# Mutating a minibinder against a GIY-YIG domain-containing protein

The target was a GIY-YIG domain-containing protein.

Target sequence: MTYYVYILQCKDRSLYTGSTNDYKRRFLEHTEGEGAKYTRAKGAQKIVHVEEFATRNEALKRESKIKSLTRKKKLLVIKNAKSI

Starting binder sequence: GIVAAAELQARVLRDLLAEAKSRRDRRRVKRAGRYNVRNAEALIKERQGLPEYREDLKEYRKIVRLMKRLIRQ

Predicted complex (target, then binder):
Amino acid sequence: MTYYVYILQCKDRSLYTGSTNDYKRRFLEHTEGEGAKYTRAKGAQKIVHVEEFATRNEALKRESKIKSLTRKKKLLVIKNAKSI
Amino acid sequence: GIVAAAELQARVLRDLLAEAKSRRDRRRVKRAGRYNVRNAEALIKERQGLPEYREDLKEYRKIVRLMKRLIRQ
Repeated sequence: MTYYVYILQCKDRSLYTGSTNDYKRRFLEHTEGEGAKYTRAKGAQKIVHVEEFATRNEALKRESKIKSLTRKKKLLVIKNAKSI
Repeated sequence: GIVAAAELQARVLRDLLAEAKSRRDRRRVKRAGRYNVRNAEALIKERQGLPEYREDLKEYRKIVRLMKRLIRQ
């Protein structure tokens, strides 16, 4: 089973990081207000980044790493994945 | 870049429409797609006329047109 780490941009331009085994359906849930409390309050706007992992543990580790980054460093992650 | 993010978003919409199993699911996806298009058009308005974005916006507009076609079918 494949796992994903994704970044959403919200209406206020804030960035939300999550992990899931189905990032396409998870995005739809966020836009419908059925996602995280954070994205319900901020309004999920668009998916800007996805990374694929073979294991759940790898995805969780990466999610935690990205969440610990400053906004500038998160934007660098998004920029460097521009060819995905 | 804004182009790479838009390409990802268009692929997500296309895949969700292809995977939809009911008219209700298709309506959910199309609603999300219309929301995405509105946001994209606002970005174009904000940055049009700025020389540093001209080339990116050319590609970006193509992707927005694709998304519009996807949600209108």

All structures and binding changes described here were computed by a model that evaluates predicted interfaces, and none was measured.

## Design 1: D15N/L16N

Two neighbors in binder helix 1 became asparagine. Both had rested against target K24, with which D15 also formed a salt bridge. Predicted affinity fell, and the starting binder remained the parent sequence.

The model could not place the variant reliably. Asparagine lacks both the charge of aspartate and the nonpolar surface of leucine, so either mutation could have loosened the hold on the lysine.

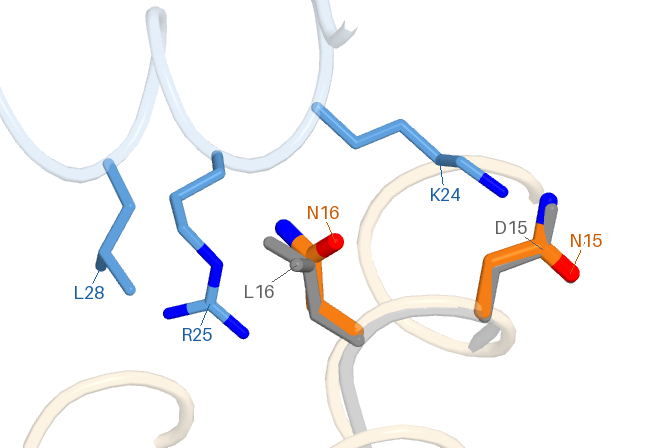
D15N/L16N is overlaid on the parent pose, with old side chains in gray, new ones in orange, and target K24, R25 and L28 in blue. Throughout, dashed lines are the polar contacts of just the one model drawn; the discussion ignores those that don't recur across predictions.

## Design 2: K62A

Alanine replaced K62, a residue in binder helix 3 with no lasting target contact. Predicted affinity was essentially unchanged, and the mutation was not kept. A62 also stayed clear of the target, which probably explains why losing a long, charged side chain mattered so little.

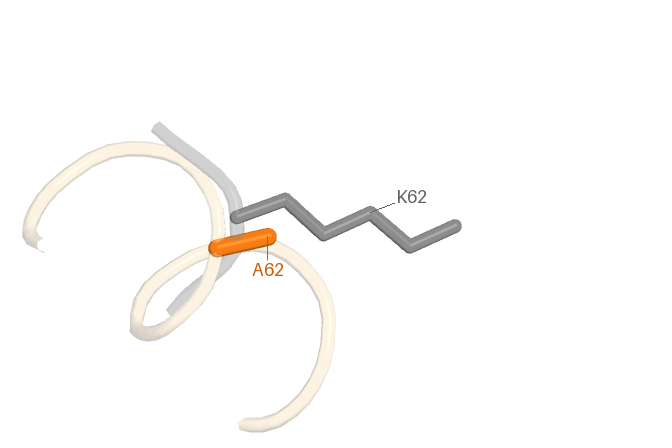
K62A is shown with no target residue near enough to draw.

## Design 3: G1N/L8I

This design altered the binder's N-terminal G1, which grazed target K79, and L8 in helix 1, which lay against target strand residues I47, H49 and V50. The pair lowered predicted affinity and was discarded.

No dependable binding geometry emerged. Isoleucine branches closer to the backbone than leucine and may have fitted the strand less well, although G1N could also have contributed.

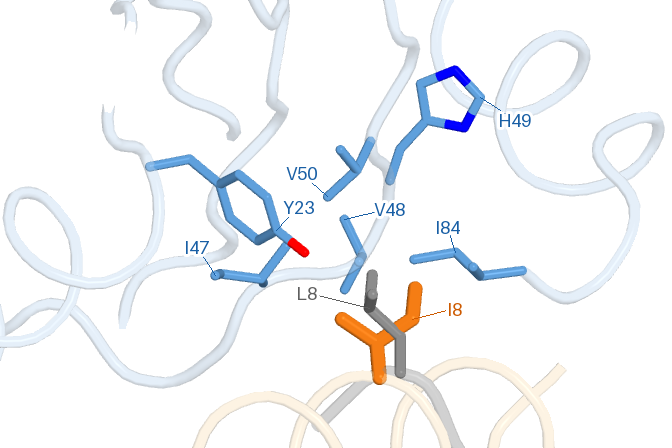
L8I is shown with target Y23, I47, V48, H49, V50 and I84.

## Design 4: G1S/L8E

The same binder positions, G1 beside target K79 and L8 on the target strand, now received serine and glutamate. Predicted affinity fell sharply, so the parent sequence stood.

The variant's placement was uncertain. Burying a carboxylate where leucine had made nonpolar contacts would be costly, a plausible cause that could not be separated from the effect of G1S.

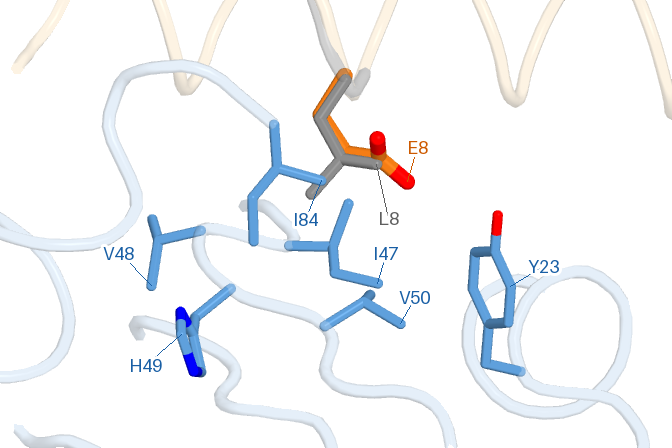
L8E is overlaid on the parent pose near target Y23, I47, H49 and V50.

## Design 5: E46Q

E46 in binder helix 2, the salt-bridge partner of target R13, was changed to its neutral amide. Predicted affinity held about level, and glutamate was retained.

Q46 had no persistent partner. Elsewhere, binder Q9, V12 and V29 gained contacts with target K46, F27 and L28, respectively, while binder Y35 lost a hydrogen bond to the backbone of target A44. Either the salt bridge was worth little or these adjustments offset its loss.

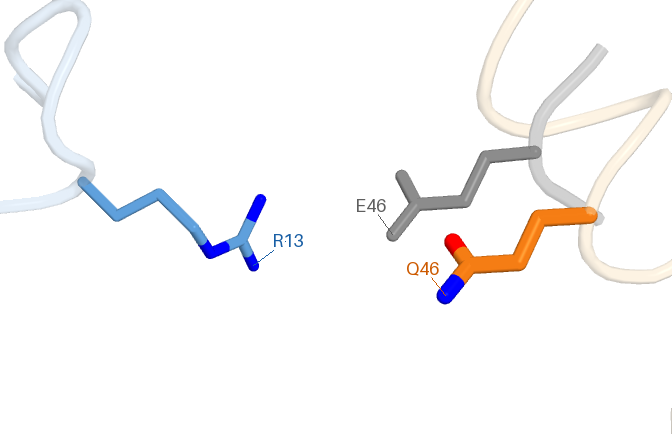
E46Q is shown beside target R13.

## Design 6: A4Q/A32Y

Two binder alanines were enlarged: A4 in helix 1, which brushed target K82 and S83, and A32 in helix 2, which lightly touched target L28 and T31. A fall in predicted affinity followed, and both alanines stayed.

The model found no convincing arrangement for the complex. One or both larger side chains may have lacked room, since a lightly contacting alanine does not necessarily border an empty pocket.

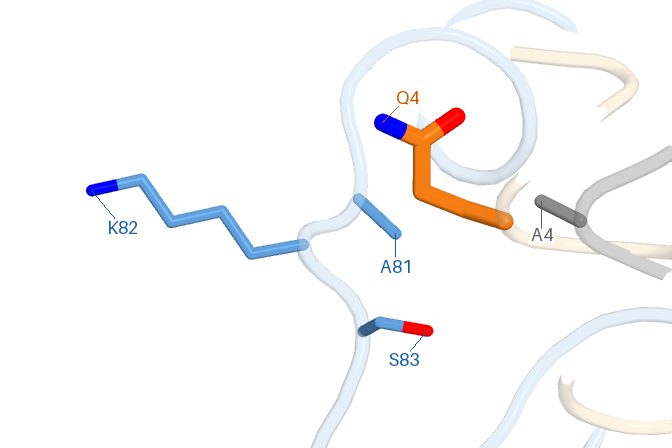
A4Q is shown with target A81, K82 and S83.

## Design 7: V12S/E19S

Serine replaced two residues of binder helix 1 that engaged target K24, V12 through packing and E19 through a salt bridge. Predicted affinity dropped steeply, and neither mutation was carried forward.

New contacts could not be assigned with confidence. As in design 1, the mutations removed both a nonpolar and an acidic partner of K24, suggesting that its hydrocarbon stem, its charged tip or both needed company. Serine's modest helix propensity may have added to the cost.

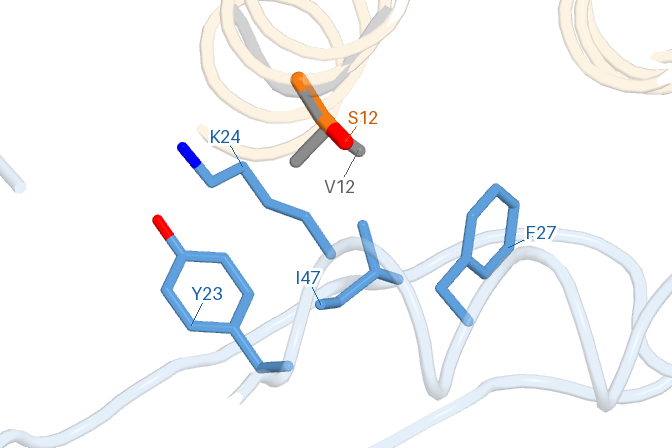
V12S is overlaid on the parent pose among target Y23, K24, F27 and I47.

## Design 8: Y35W/R54K

Y35 in binder helix 2 became tryptophan, and R54 in helix 3 became lysine. The tyrosine had lain against target K11 and Q45 and hydrogen-bonded to K11 and the A44 backbone, whereas R54 had no regular partner. Predicted affinity rose, making this the new parent sequence.

W35 still leaned on target K11 and used its own backbone to hydrogen-bond to Q45. Binder Q9 and V12 gained contacts with target K46 and F27, respectively, and binder R28 formed a salt bridge with target E34. The broader ring was the likelier cause, given its location, but neither mutation was tested alone.

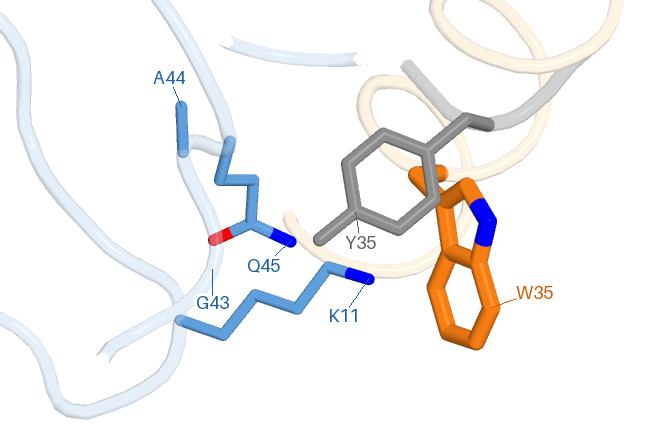
Y35W is shown with target K11, G43, A44 and Q45.

## Design 9: L16W

Tryptophan was placed at L16 in binder helix 1, which had touched target K24 in the starting complex. The result was a large fall in predicted affinity, and leucine was kept.

The model did not settle on a binding mode. The indole was probably too bulky to fit against the target helix. Together with design 1, this suggested a preference for a medium-sized nonpolar residue.

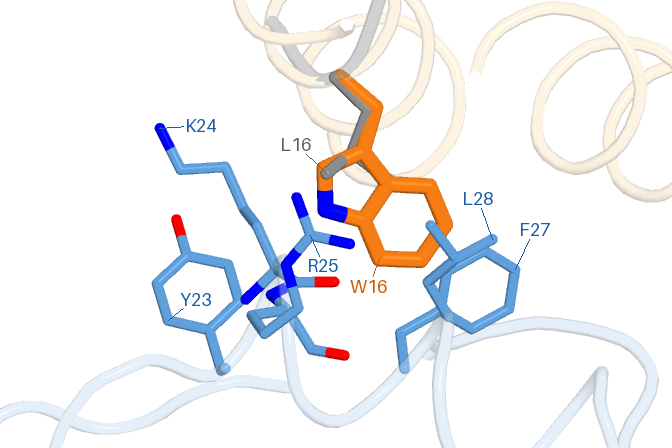
L16W is overlaid on the parent pose beside target Y23, K24, R25, F27 and L28.

## Design 10: N36H

Histidine replaced N36 in binder helix 2, which had hydrogen-bonded to the backbone of target Q45 in the starting complex. Predicted affinity rose, and H36 joined the parent sequence.

The imidazole lay against target F27 and hydrogen-bonded to its backbone, and the binder shifted position. The backbone of binder G1 now bonded to target H49, while binder I2 met target V48 through both packing and a main-chain hydrogen bond. In exchange, binder A5 and L8 lost contact with V48, and L8 also left target I47. The gain may have reflected this whole rearrangement as much as the histidine's own contacts.

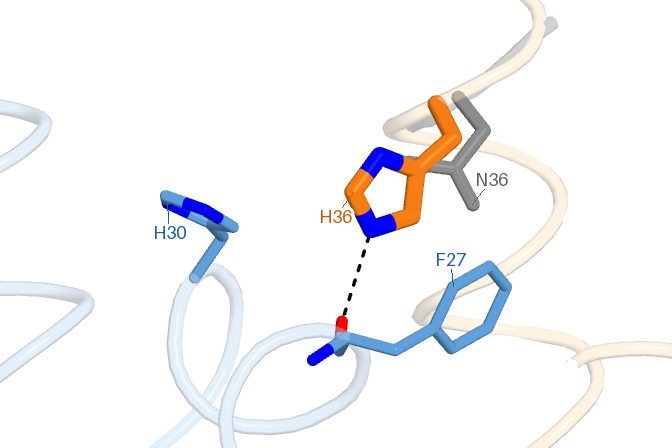
N36H is shown near target F27 and H30, with the previous binder overlaid on the new pose.

## Design 11: R47Y

R47 in binder helix 2, which hydrogen-bonded to target strand residue Q9, was mutated to tyrosine. With this change predicted affinity rose, and Y47 was carried forward.

Tyrosine bonded to the same glutamine, so the contacts did not explain the gain. Possibly its less flexible side chain was cheaper to hold in place.

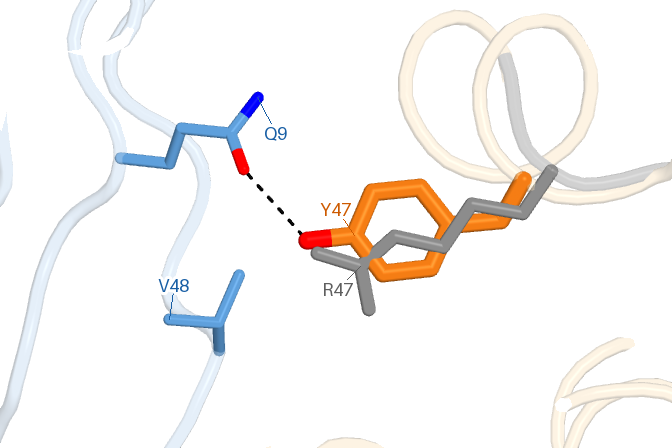
R47Y is shown with target Q9 and V48.

## Design 12: D15E

D15 in binder helix 1, by now only skimming target K24, was lengthened to glutamate. There was no appreciable change in predicted affinity, and the parent sequence kept aspartate.

E15 reached the lysine, packing against it and forming a salt bridge. The cost of desolvating and ordering two flexible, charged side chains may have cancelled the benefit.

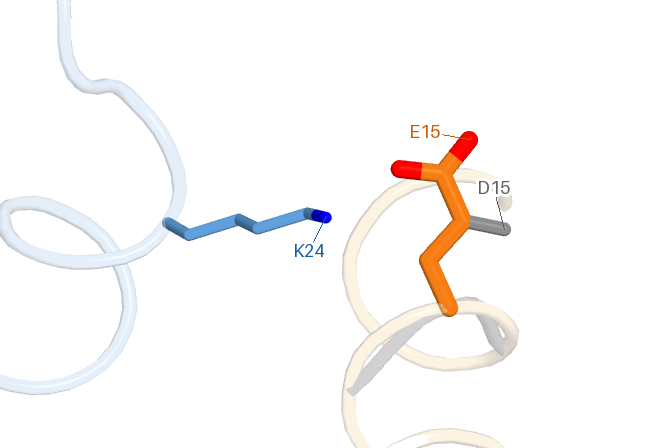
D15E is shown beside target K24.

## Design 13: A4M/H36E

Methionine replaced binder A4, which had slight contact with target V50, and glutamate replaced binder H36, the partner of target F27. Predicted affinity fell markedly, and both mutations were dropped.

M4 only grazed target K79, while E36 lay against target K46 in a salt bridge. The binder shifted again: its A5 regained target V48 and its L8 regained target I47 and H49, but G1 and I2 lost their grip on that strand. Losing the arrangement associated with H36 probably outweighed the new ion pair, though M4 may have shared responsibility.

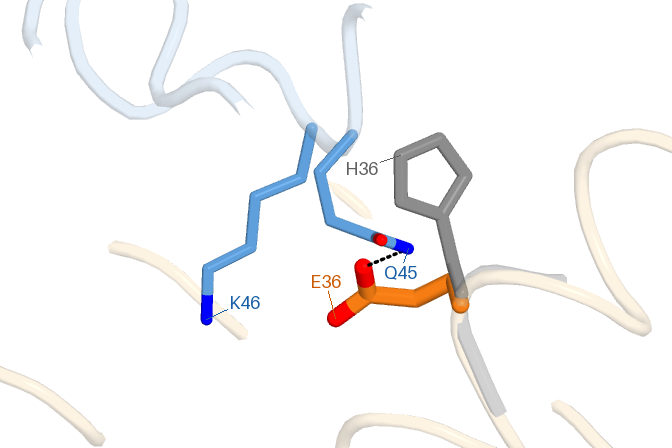
H36E is shown near target Q45 and K46, with the previous binder overlaid on the new pose.

## Design 14: A5S/R11I

Both mutations lay in binder helix 1, where A5 nestled against target I47 and H49, and R11 formed a salt bridge with target E52. Predicted affinity fell, leaving the parent sequence in place.

S5 still touched target I47 and added hydrogen bonds to the backbone of H49 and V50. I11 found no stable partner, and binder E46 lost its packing against target R13. The missing salt bridge or the burial of a hydroxyl could each have cost more than the new bonds returned.

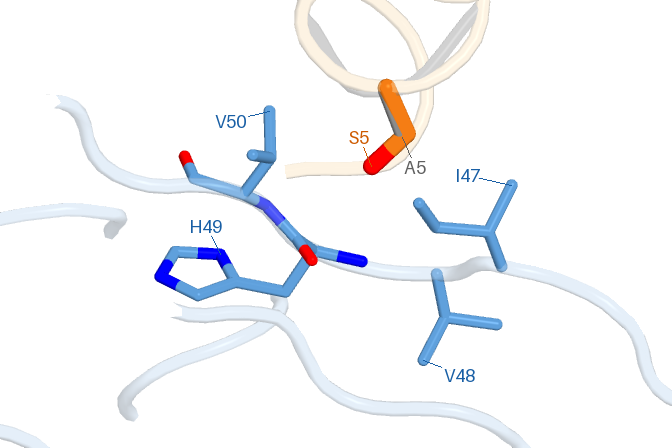
A5S is shown with target I47, V48, H49 and V50.

## Design 15: L8I

Isoleucine alone was substituted for binder L8, which in the shifted pose contacted target Y4, Y23 and V50. Predicted affinity declined, so leucine remained.

I8 retained target Y23 and V50 but exchanged Y4 for E52. Because the two side chains are isomers, the result pointed to shape: leucine probably reached Y4 more easily, and it also suits helices better.

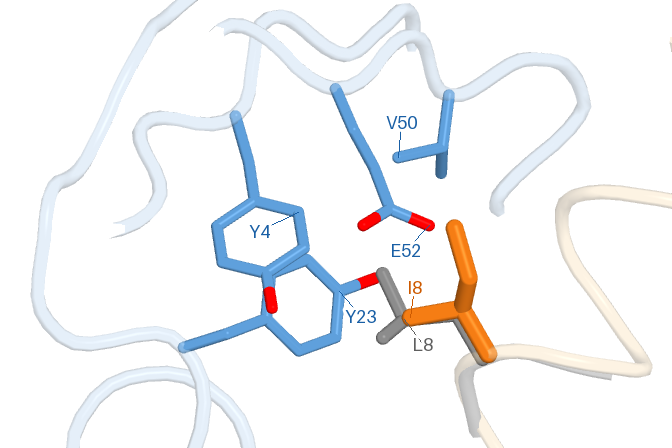
L8I is shown with target Y4, Y23, V50 and E52.

## Design 16: I2P

Proline replaced I2 at the start of binder helix 1, where isoleucine touched target V48 and shared a main-chain hydrogen bond with it. Predicted affinity fell, and the mutation was not adopted.

P2 contacted target V48 and I78, but the hydrogen bond was gone, plausibly because proline has no amide hydrogen to donate. Binder L43 gained contact with V48, while binder Y47 lost its bond to target Q9 and binder Y53 parted from target K79. The added packing apparently did not repay these losses.

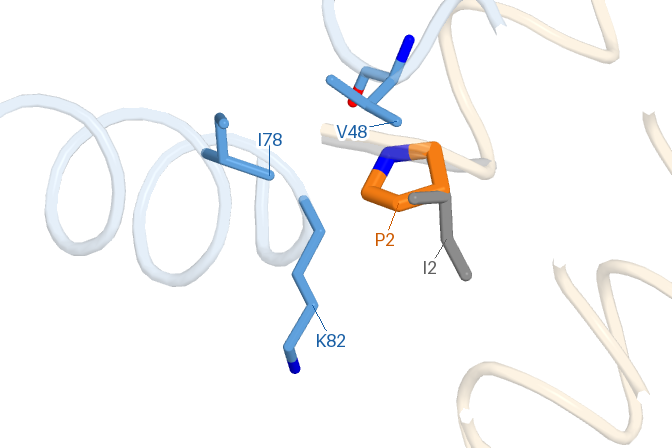
I2P is shown with target V48, I78 and K82.

## Y35W/N36H/R47Y/R54K and the target's preferences

Design 11 was the best overall. Its predicted affinity was far above that of the starting binder, and its interface was modelled with confidence.

Final binder sequence: GIVAAAELQARVLRDLLAEAKSRRDRRRVKRAGRWHVRNAEALIKEYQGLPEYKEDLKEYRKIVRLMKRLIRQ

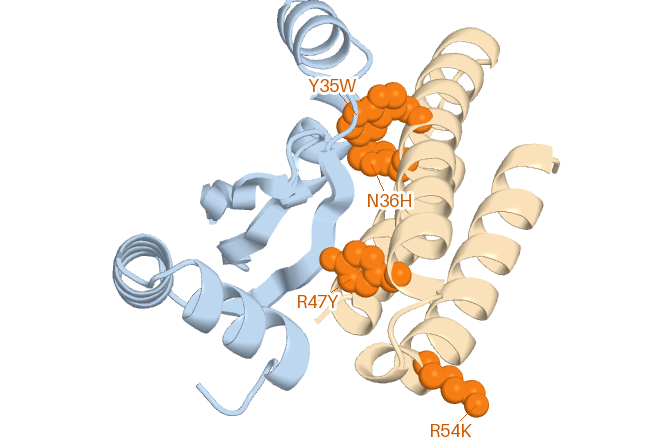
The final complex is shown with the target in pale blue, the binder in pale orange, and the Y35W/N36H/R47Y/R54K side chains as orange spheres.

The predictions favored compact nonpolar side chains against the target helix bearing Y23, K24, F27 and L28. The binder supplied L8, V12, L13, L16 and A32, and its Q9 added a hydrogen bond to target Y23. Single mutations supported leucine over isoleucine at position 8 and over tryptophan at position 16. Along target strand residues I47 to V50, the preferred binder had a small A5 and a backbone free to hydrogen-bond at position 2.

In binder helix 2, the model favored aromatic residues with polar groups: H36 against target F27, and Y47 bonded to target Q9. W35, introduced only together with R54K, ended against target H30, T31 and T39.

Binder R11, E19, R28, E46 and D56 formed salt bridges with target E52, K24, E32, R13 and K79, respectively, although removing one at position 46 or adding one at position 15 had made little predicted difference. The predictions argued against polar replacements in the nonpolar patch, extra bulk at close-lying alanines, and glutamate at position 36, all on the evidence of paired mutations, and more directly against proline at position 2.